# Mutating a minibinder against an MxaD family protein

Target, an MxaD family protein from a Cellvibrionales bacterium: MVELTVIRNISASIDTVWAVLDDYGNLSWIPGADNVEVIGEGVGMTRRLHMPGLDSPIDETLTAKDIAAKTFSYTIPKNAVIPFDDYNATVSVTGDGGSATVNWYCSFDQGDVPEADAKSMIEGSYTMMLDALADKLEA

Starting minibinder, 71 residues: VERFREALRRVRGYESAGAAYGELKEIFEEEIGSMSREEAKELFEEVSKLIEEANLPQFKILRRRLLRRIQ

Modelled complex:
Amino acid sequence: MVELTVIRNISASIDTVWAVLDDYGNLSWIPGADNVEVIGEGVGMTRRLHMPGLDSPIDETLTAKDIAAKTFSYTIPKNAVIPFDDYNATVSVTGDGGSATVNWYCSFDQGDVPEADAKSMIEGSYTMMLDALADKLEA
Amino acid sequence: VERFREALRRVRGYESAGAAYGELKEIFEEEIGSMSREEAKELFEEVSKLIEEANLPQFKILRRRLLRRIQ
């Protein structure tokens, strides 16, 4: 069992940051996530990522959302890119004045993958995506 | 600058694109403040080549930051 959190402060309002993250099926802000299929709507909806070089898409299913609290949770079934069981994540936005803080938590069963390697993989991915978000919104 | 360039040469040896981005960003942040415009231009070309040849679009973030350093 691995748990981790990546925290990123973004020089934009909470509402600006949340508006991007709230649009669950729109990953246009992430480099390389250009081919996303949206299945369903609301809690239970899936954003299906078609990645170059993969035989199967990656399904990310929204399991909870609280708009007032500006948080949502999602799951990803084990796959070739994320070879972990029970992957589940929660994204939250908080802040004050003209800045927002994104908290990206996850937990998963890393199986036979060394914990340090599994952490580096997910932390690096979260860091990349949050840097992309900041570049989009702080420009 | 040489640490960043060395890490770029090893990028295909990382366990994942996420792990590679994390290490390269860490080194980048340590070196960007002392990086000359000429060094940034050279690295911009090297990162651009990596993005195209290795299909690593996540590094477009670092490429954009190098561009800002050049300008």

The site centered on a helical face of the target, from Ser120 to Asp135, where nonpolar Met121 and Met128 lay alongside acidic Asp131 and Asp135. The target's Pro31 and Gly32, in a loop, and Arg8, on a strand, bordered it. The binder met this surface with helix 2 (Glu15, Ser16, Ala19, Tyr21, Lys25) and helix 4 (Pro57, Gln58, Ile61, Arg65).

Every structure and binding effect described here was computed, and none was measured. Each variant was made from, and compared with, the best design up to that point, called the parent.

## K25A/I61V/R65L/R68N

This variant badly underperformed the starting design in silico and yielded no reliable bound structure. In the parent, the binder's Lys25 and Arg65 formed salt bridges with the target's Asp131 and Asp135, respectively, while binder Ile61 sat against target Pro31, Met128, Asp131 and Ala132. Binder Arg68 was peripheral. Removing those positive charges while shrinking the isoleucine probably cost both electrostatics and packing.

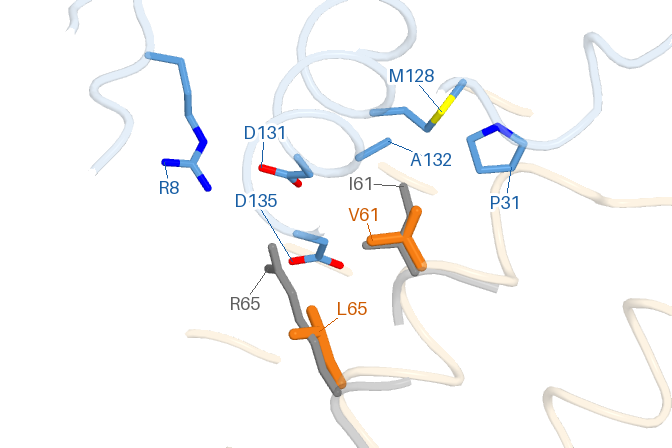
I61V and R65L overlaid on the parent's pose near target Pro31, Met128, Asp131 and Asp135, with old side chains gray, new ones orange and target residues blue. These views use one predicted model apiece and draw its polar contacts as dashes; the text counts only contacts that most of the models share.

## Y21I/I61L

Predicted affinity fell steeply with Y21I/I61L, and the binder could not be placed with confidence. Its Tyr21 had rested on the target's Thr127, Met128 and Asp131 and hydrogen-bonded to that aspartate, which isoleucine's side chain cannot do. Leucine at 61 kept the size of isoleucine but moved the branch point. Either change could have spoiled the fit around target Met128.

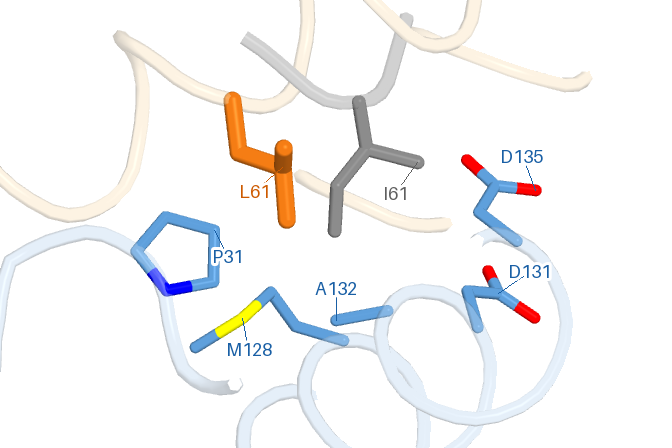
I61L overlaid on the parent's pose, with target Pro31, Met128, Asp131 and Ala132.

## E15D/Y21R

E15D/Y21R was predicted to bind much worse, with no dependable pose. The binder's Glu15 had lain against the target's Asp117, and aspartate retained that like charge. Arginine at 21 could in principle pair with target Asp131, but its flexible chain may have been a poor substitute for a ring lying on the helix.

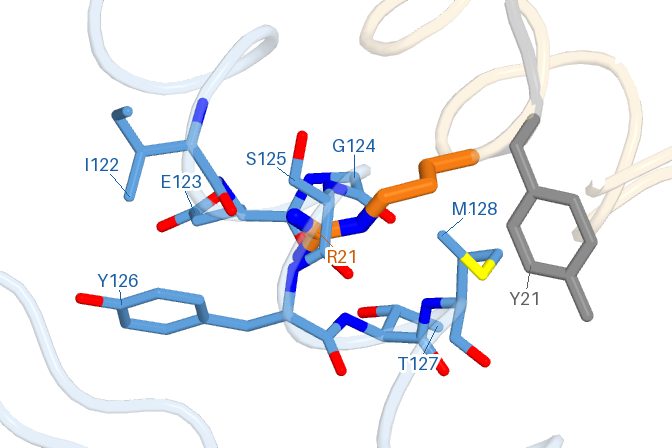
Y21R overlaid on the parent's pose, beside target residues Ile122 to Met128.

## E2R/G18F

This pair underperformed in silico, leaving the binding mode uncertain. The binder's Glu2, in helix 1, had no consistent contact with the target, and its Gly18 only grazed target Ser120, Met121, Gly124 and Ser125. Phenylalanine added considerable bulk close to that helix, which this parent may not have accommodated, although an effect of E2R could not be excluded.

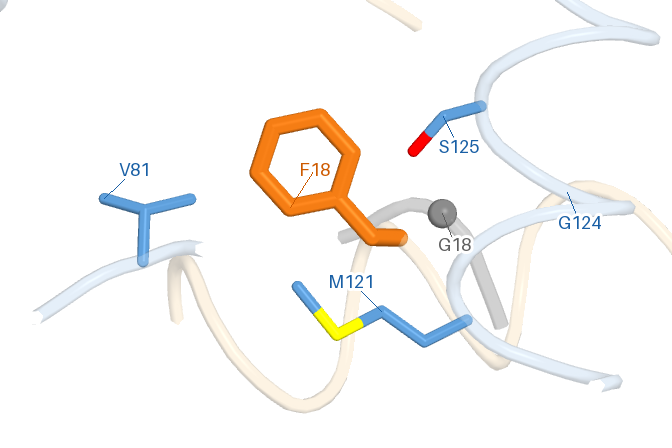
G18F with target Val81, Met121, Gly124 and Ser125.

## I61E

I61E alone caused a large drop in predicted affinity, and no convincing complex emerged. It put a carboxylate where the binder's isoleucine had touched the target's nonpolar Pro31, Met128 and Ala132, right beside Asp131. The likely costs were lost hydrophobic packing, a partly buried charge and repulsion from the aspartate.

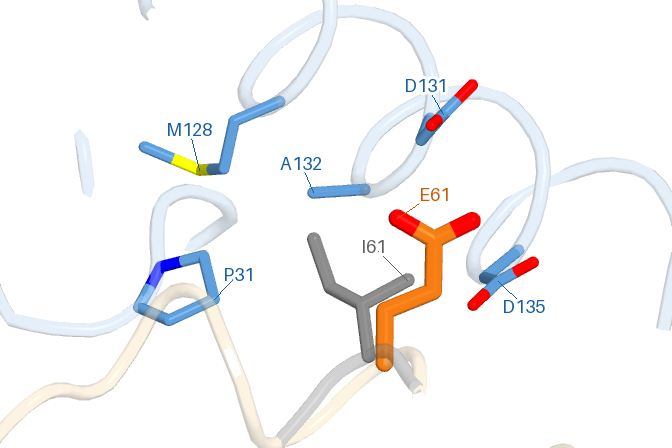
I61E overlaid on the parent's pose, among target Pro31, Met128, Asp131, Ala132 and Asp135.

## A19Y/Y21M/P57K/R64N

Modelled binding was far weaker for this combination, which had no trustworthy pose. Methionine at binder position 21 gave up the ring and its hydrogen bond to target Asp131. Tyrosine enlarged the binder's Ala19, which had touched target Ser120, and lysine replaced the Pro57 that had nestled against target Pro31 and Gly32. Binder Arg64 had only brushed target Asp135. No single cause could be picked out.

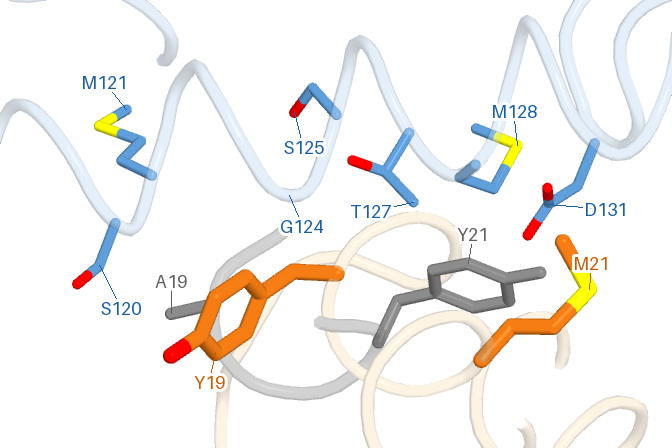
Y21M and A19Y overlaid on the parent's pose, with target Ser120, Met121, Thr127, Met128 and Asp131.

## E15K/Y21L/K25M/I61V

These mutations together were predicted to bind far worse, and the placement was again unreliable. Lysine at binder position 15 removed a like-charge pairing with target Asp117. However, neither Leu21 nor Met25 could reproduce the binder's hydrogen bond and salt bridge to target Asp131, and Val61 offered less packing surface. Those losses plausibly outweighed any benefit.

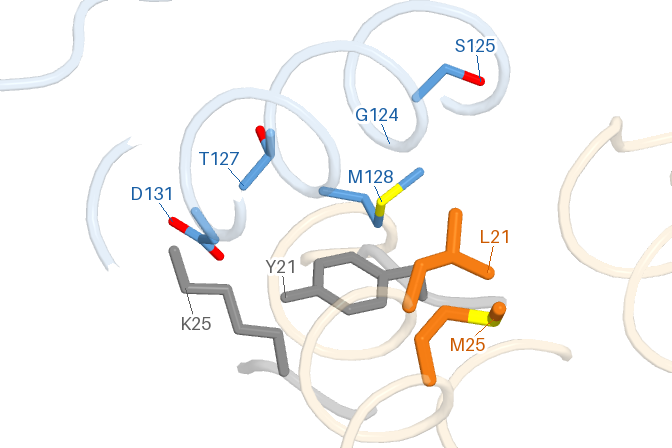
Y21L and K25M with target Gly124, Ser125, Thr127, Met128 and Asp131.

## A19I/R64W/R65W/R68H

This variant fell well below the parent in silico and did not settle into a credible pose. It stripped the arginines from the part of binder helix 4 facing target Asp135, including the salt-bridging Arg65. Tryptophans probably suited that charged surface poorly, and isoleucine at binder position 19 may also have crowded target Ser120.

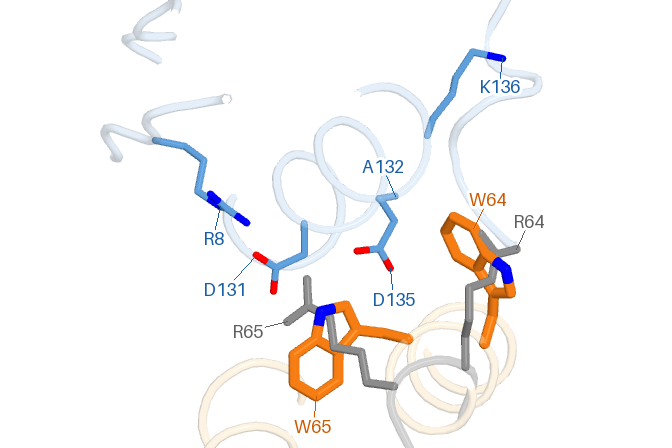
R64W and R65W overlaid on the parent's pose, near target Arg8, Asp131, Asp135 and Lys136.

## E15L/Q58R

Predicted affinity declined with E15L/Q58R, and the bound arrangement was in doubt. Leucine removed the binder's negative charge next to target Asp117, which should have been tolerable on charge alone. Binder Gln58, though, had rested on target Met128, so a charged arginine beside that nonpolar residue was a reasonable but unproven suspect.

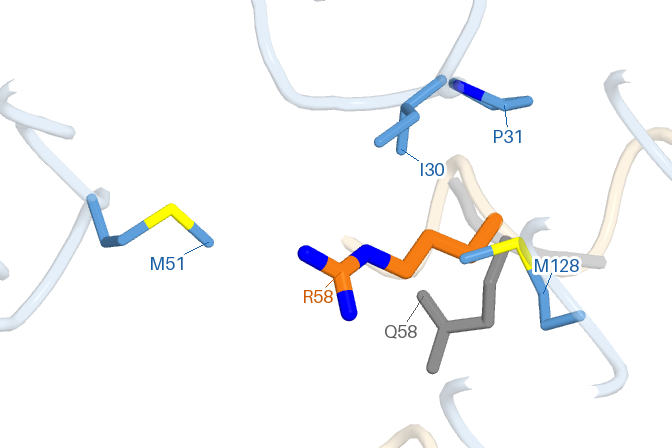
Q58R with target Ile30, Pro31, Met51 and Met128.

## K25R

K25R outperformed the starting design in silico and became the parent. Like the lysine, the binder's Arg25 touched target Thr127 and formed a salt bridge with Asp131, while remaining close to the target's positively charged Arg8. Binder Arg65 also gained a salt bridge to target Asp131. Arginine's broad guanidinium group may have engaged the carboxylate better, or subtly repositioned the binder around it.

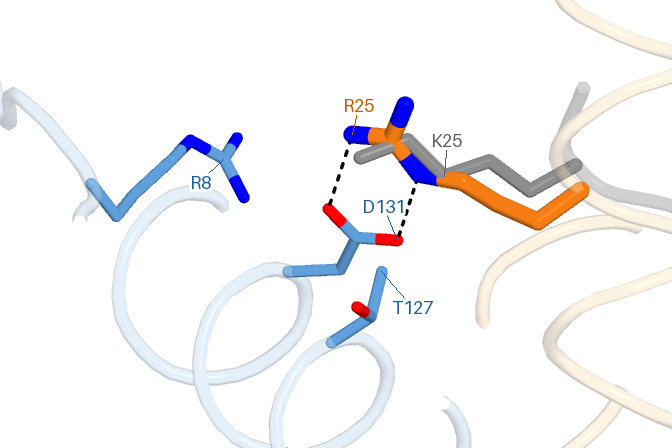
K25R with target Arg8, Thr127 and Asp131.

## A19V/Y21F/N55H/I61T

Against the K25R parent, predicted affinity dropped sharply, and no pose was well supported. Phenylalanine kept the ring at binder position 21 but lacked the hydroxyl for bonding to target Asp131. Threonine made position 61 smaller and more polar beside target Pro31 and Met128. Both were plausible liabilities, but the binder also changed at Ala19, against target Ser120, and at loop residue Asn55, which had skimmed target Pro52.

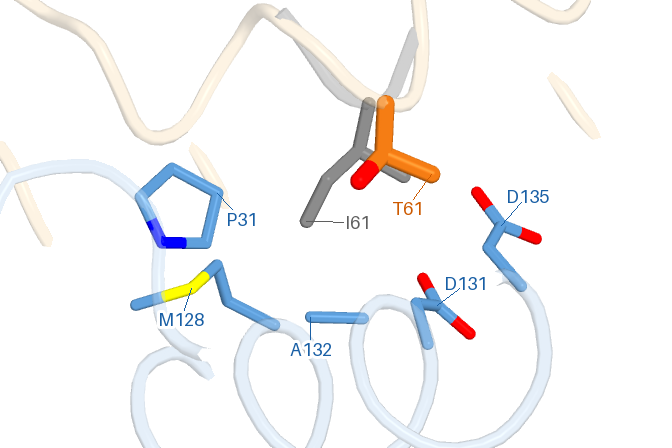
I61T overlaid on the parent's pose, with target Pro31, Met128, Asp131 and Ala132.

## G18F/Y21W

G18F/Y21W was predicted to bind much worse and produced no reliable complex. Both mutations enlarged side chains on binder helix 2, facing the target helix around Gly124 and Met128. Tryptophan can still donate a hydrogen bond, so the trouble may have been fitting the added bulk in this background.

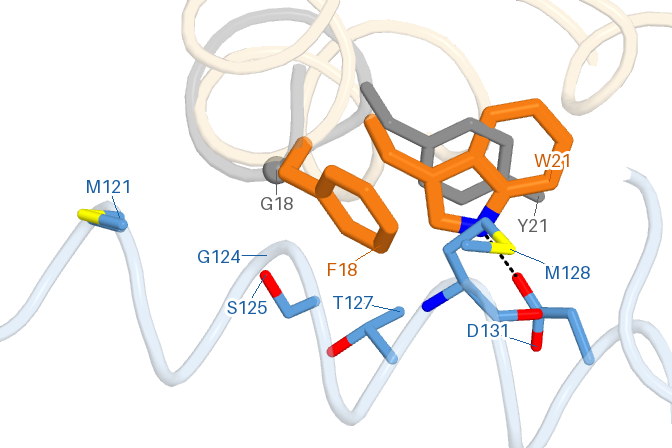
Y21W and G18F with target Met121, Gly124, Ser125, Thr127, Met128 and Asp131.

## G18F/Y21W/F44Y/Q58M

Predicted affinity rose substantially with this set, and all of it was carried forward. Where glycine had hardly made contact, the binder's Phe18 lay against target Met121, Ser125 and Met128. Binder Trp21 preserved the tyrosine's contacts with target Thr127 and Met128 and its hydrogen bond to Asp131, and also covered Gly124. Lacking a side chain, that glycine presumably left room for a broad ring.

The binder's unchanged Tyr14 now met target Met51 and Leu54 and hydrogen-bonded to the backbone of Pro52. Binder Arg65 was no longer close to target Arg8, while binder Ser16 lost contact with target Met121, and binder Ile61 with target Asp131.

The same aromatic pair had just fared poorly by itself, so F44Y, Q58M or both made the difference. Binder Met58 touched target Met128, as glutamine had, and may have completed a hydrophobic cluster with the rings. Position 44, in binder helix 3, had no lasting target contact before or after, so any effect there was presumably indirect.

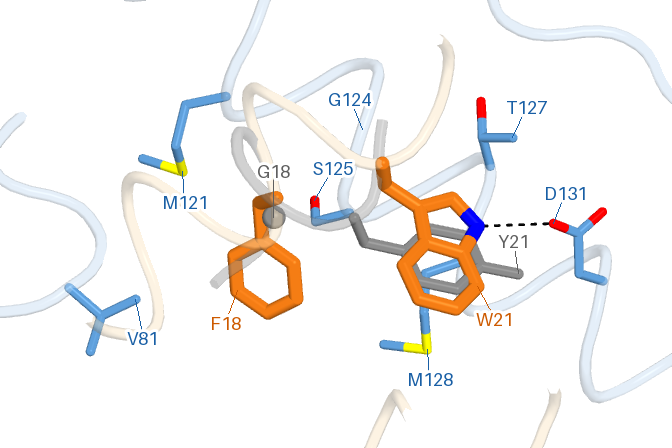
Y21W and G18F with target Val81, Met121, Gly124, Ser125, Thr127, Met128 and Asp131.

## R64E

R64E underperformed the new parent by a wide margin in silico. The binder's Arg64, initially marginal, formed a salt bridge with target Asp135 in this parent. Glutamate kept no stable target contact, and the binder shifted position. Turning attraction into repulsion at Asp135 was the likely reason.

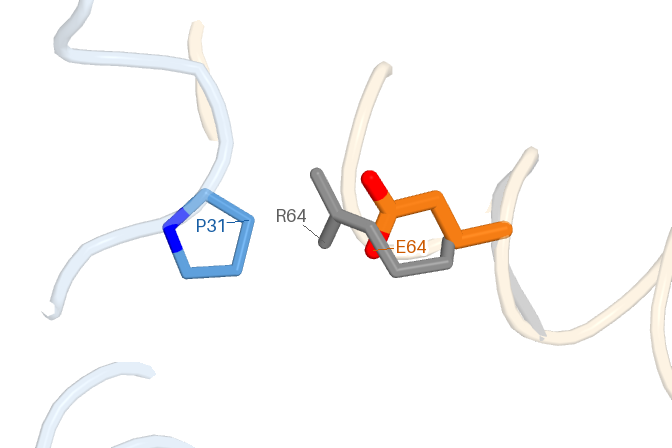
R64E with the parent binder overlaid on the new pose, and target Pro31 drawn.

## E15K/F28L

E15K/F28L was predicted to bind better and became the next parent. The binder's Glu15 had only grazed target Met121, whereas Lys15 rested against both Met121 and Val81, probably using the hydrocarbon part of its chain. Binder Tyr14 and Phe18 also reached target Val81, and binder Arg65 picked up a salt bridge with target Asp135. Neither phenylalanine nor leucine at binder position 28 made consistent target contact, but the gain could not be assigned to E15K alone.

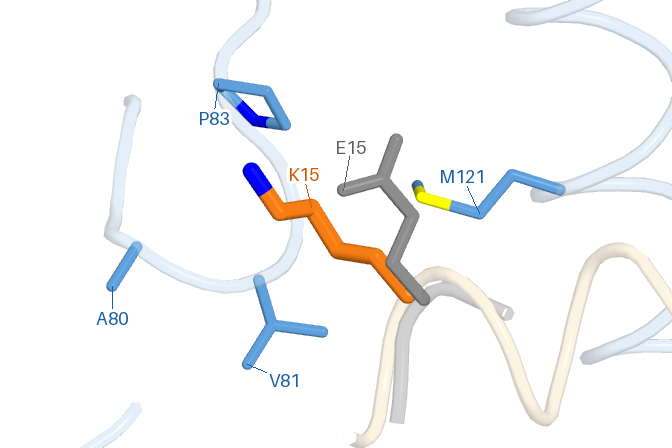
E15K with target Ala80, Val81, Pro83 and Met121.

## R25Q

Predicted affinity plunged with R25Q, and the pose became unreliable. The binder's Arg25 had touched target Thr127 and paired with Asp131. Glutamine is shorter and neutral, so it removed the like charge near target Arg8 but also the salt bridge. The attraction to Asp131 appeared to matter much more than that repulsion.

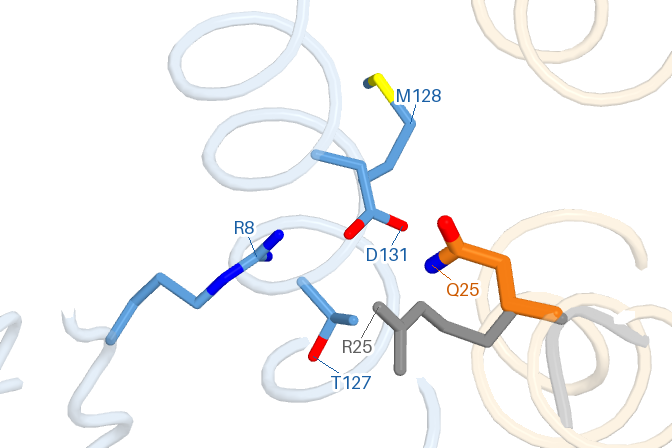
R25Q overlaid on the parent's pose, with target Arg8, Thr127, Met128 and Asp131.

## K15R/F18V/A19V/R64K

This variant was predicted to bind worse and was not kept. The binder's Arg15 held on to target Met121 but lost Val81. Binder Val18 touched target Gly124 and Ser125, without the phenylalanine's reach to Val81, Met121 and Met128. Binder Tyr14 lost target Leu54 and Val81, along with its hydrogen bond to Pro52.

Elsewhere, binder Val19 sat more closely on target Ser120 and Met121, Lys64 maintained the salt bridge to target Asp135, and Ile61 gained contact with that aspartate. The thinner packing around binder positions 14, 15 and 18 probably explained the decline.

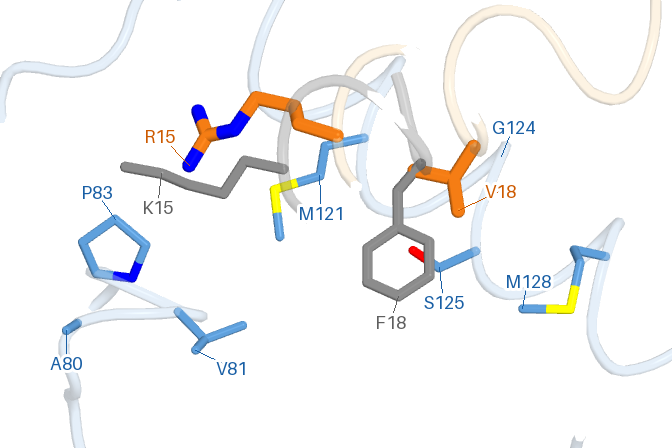
F18V and K15R with target Val81, Met121, Gly124, Ser125 and Met128.

## The resulting design

The best design overall carried E15K/G18F/Y21W/K25R/F28L/F44Y/Q58M. It was predicted to bind far better than the starting design, with a confidently modelled interface.

Final sequence: VERFREALRRVRGYKSAFAAWGELREILEEEIGSMSREEAKELYEEVSKLIEEANLPMFKILRRRLLRRIQ

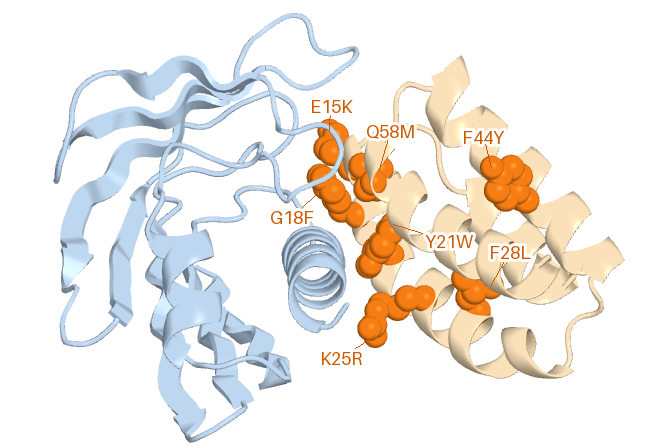
The final complex, with the target pale blue, the binder pale orange and side chains that differ from the start as orange spheres.

## What this target wants from a binder

The predictions favored a hydrophobic center around the target's Met128, supplied by binder Phe18, Trp21, Met58 and Ile61. Position 21 did best with an aromatic hydrogen-bond donor for target Asp131, and position 61 with isoleucine, although only glutamate was tested there alone. The large rings at 18 and 21 paid off only in the company of F44Y/Q58M, so these are best kept as a set.

The target's acidic residues called for positive partners: arginine at binder position 25 for Asp131, and basic side chains at 64 and 65 for Asp135. Toward the target's loops, the preferred design used Tyr14 against Met51, Pro52, Leu54 and Val81, and Lys15 against Val81 and nearby helical Met121. Its Asn55 lay on target Pro52 and Gly53, and its Pro57 on target Pro31, Gly32 and Pro52.

The predictions argued most directly against glutamate at binder position 61 or 64 and against neutral glutamine at 25. Less certainly, since other mutations came along, they disfavored losing the ring or hydrogen-bond donor at 21, putting a charge at 58, or shrinking Phe18 once the surrounding cluster had formed.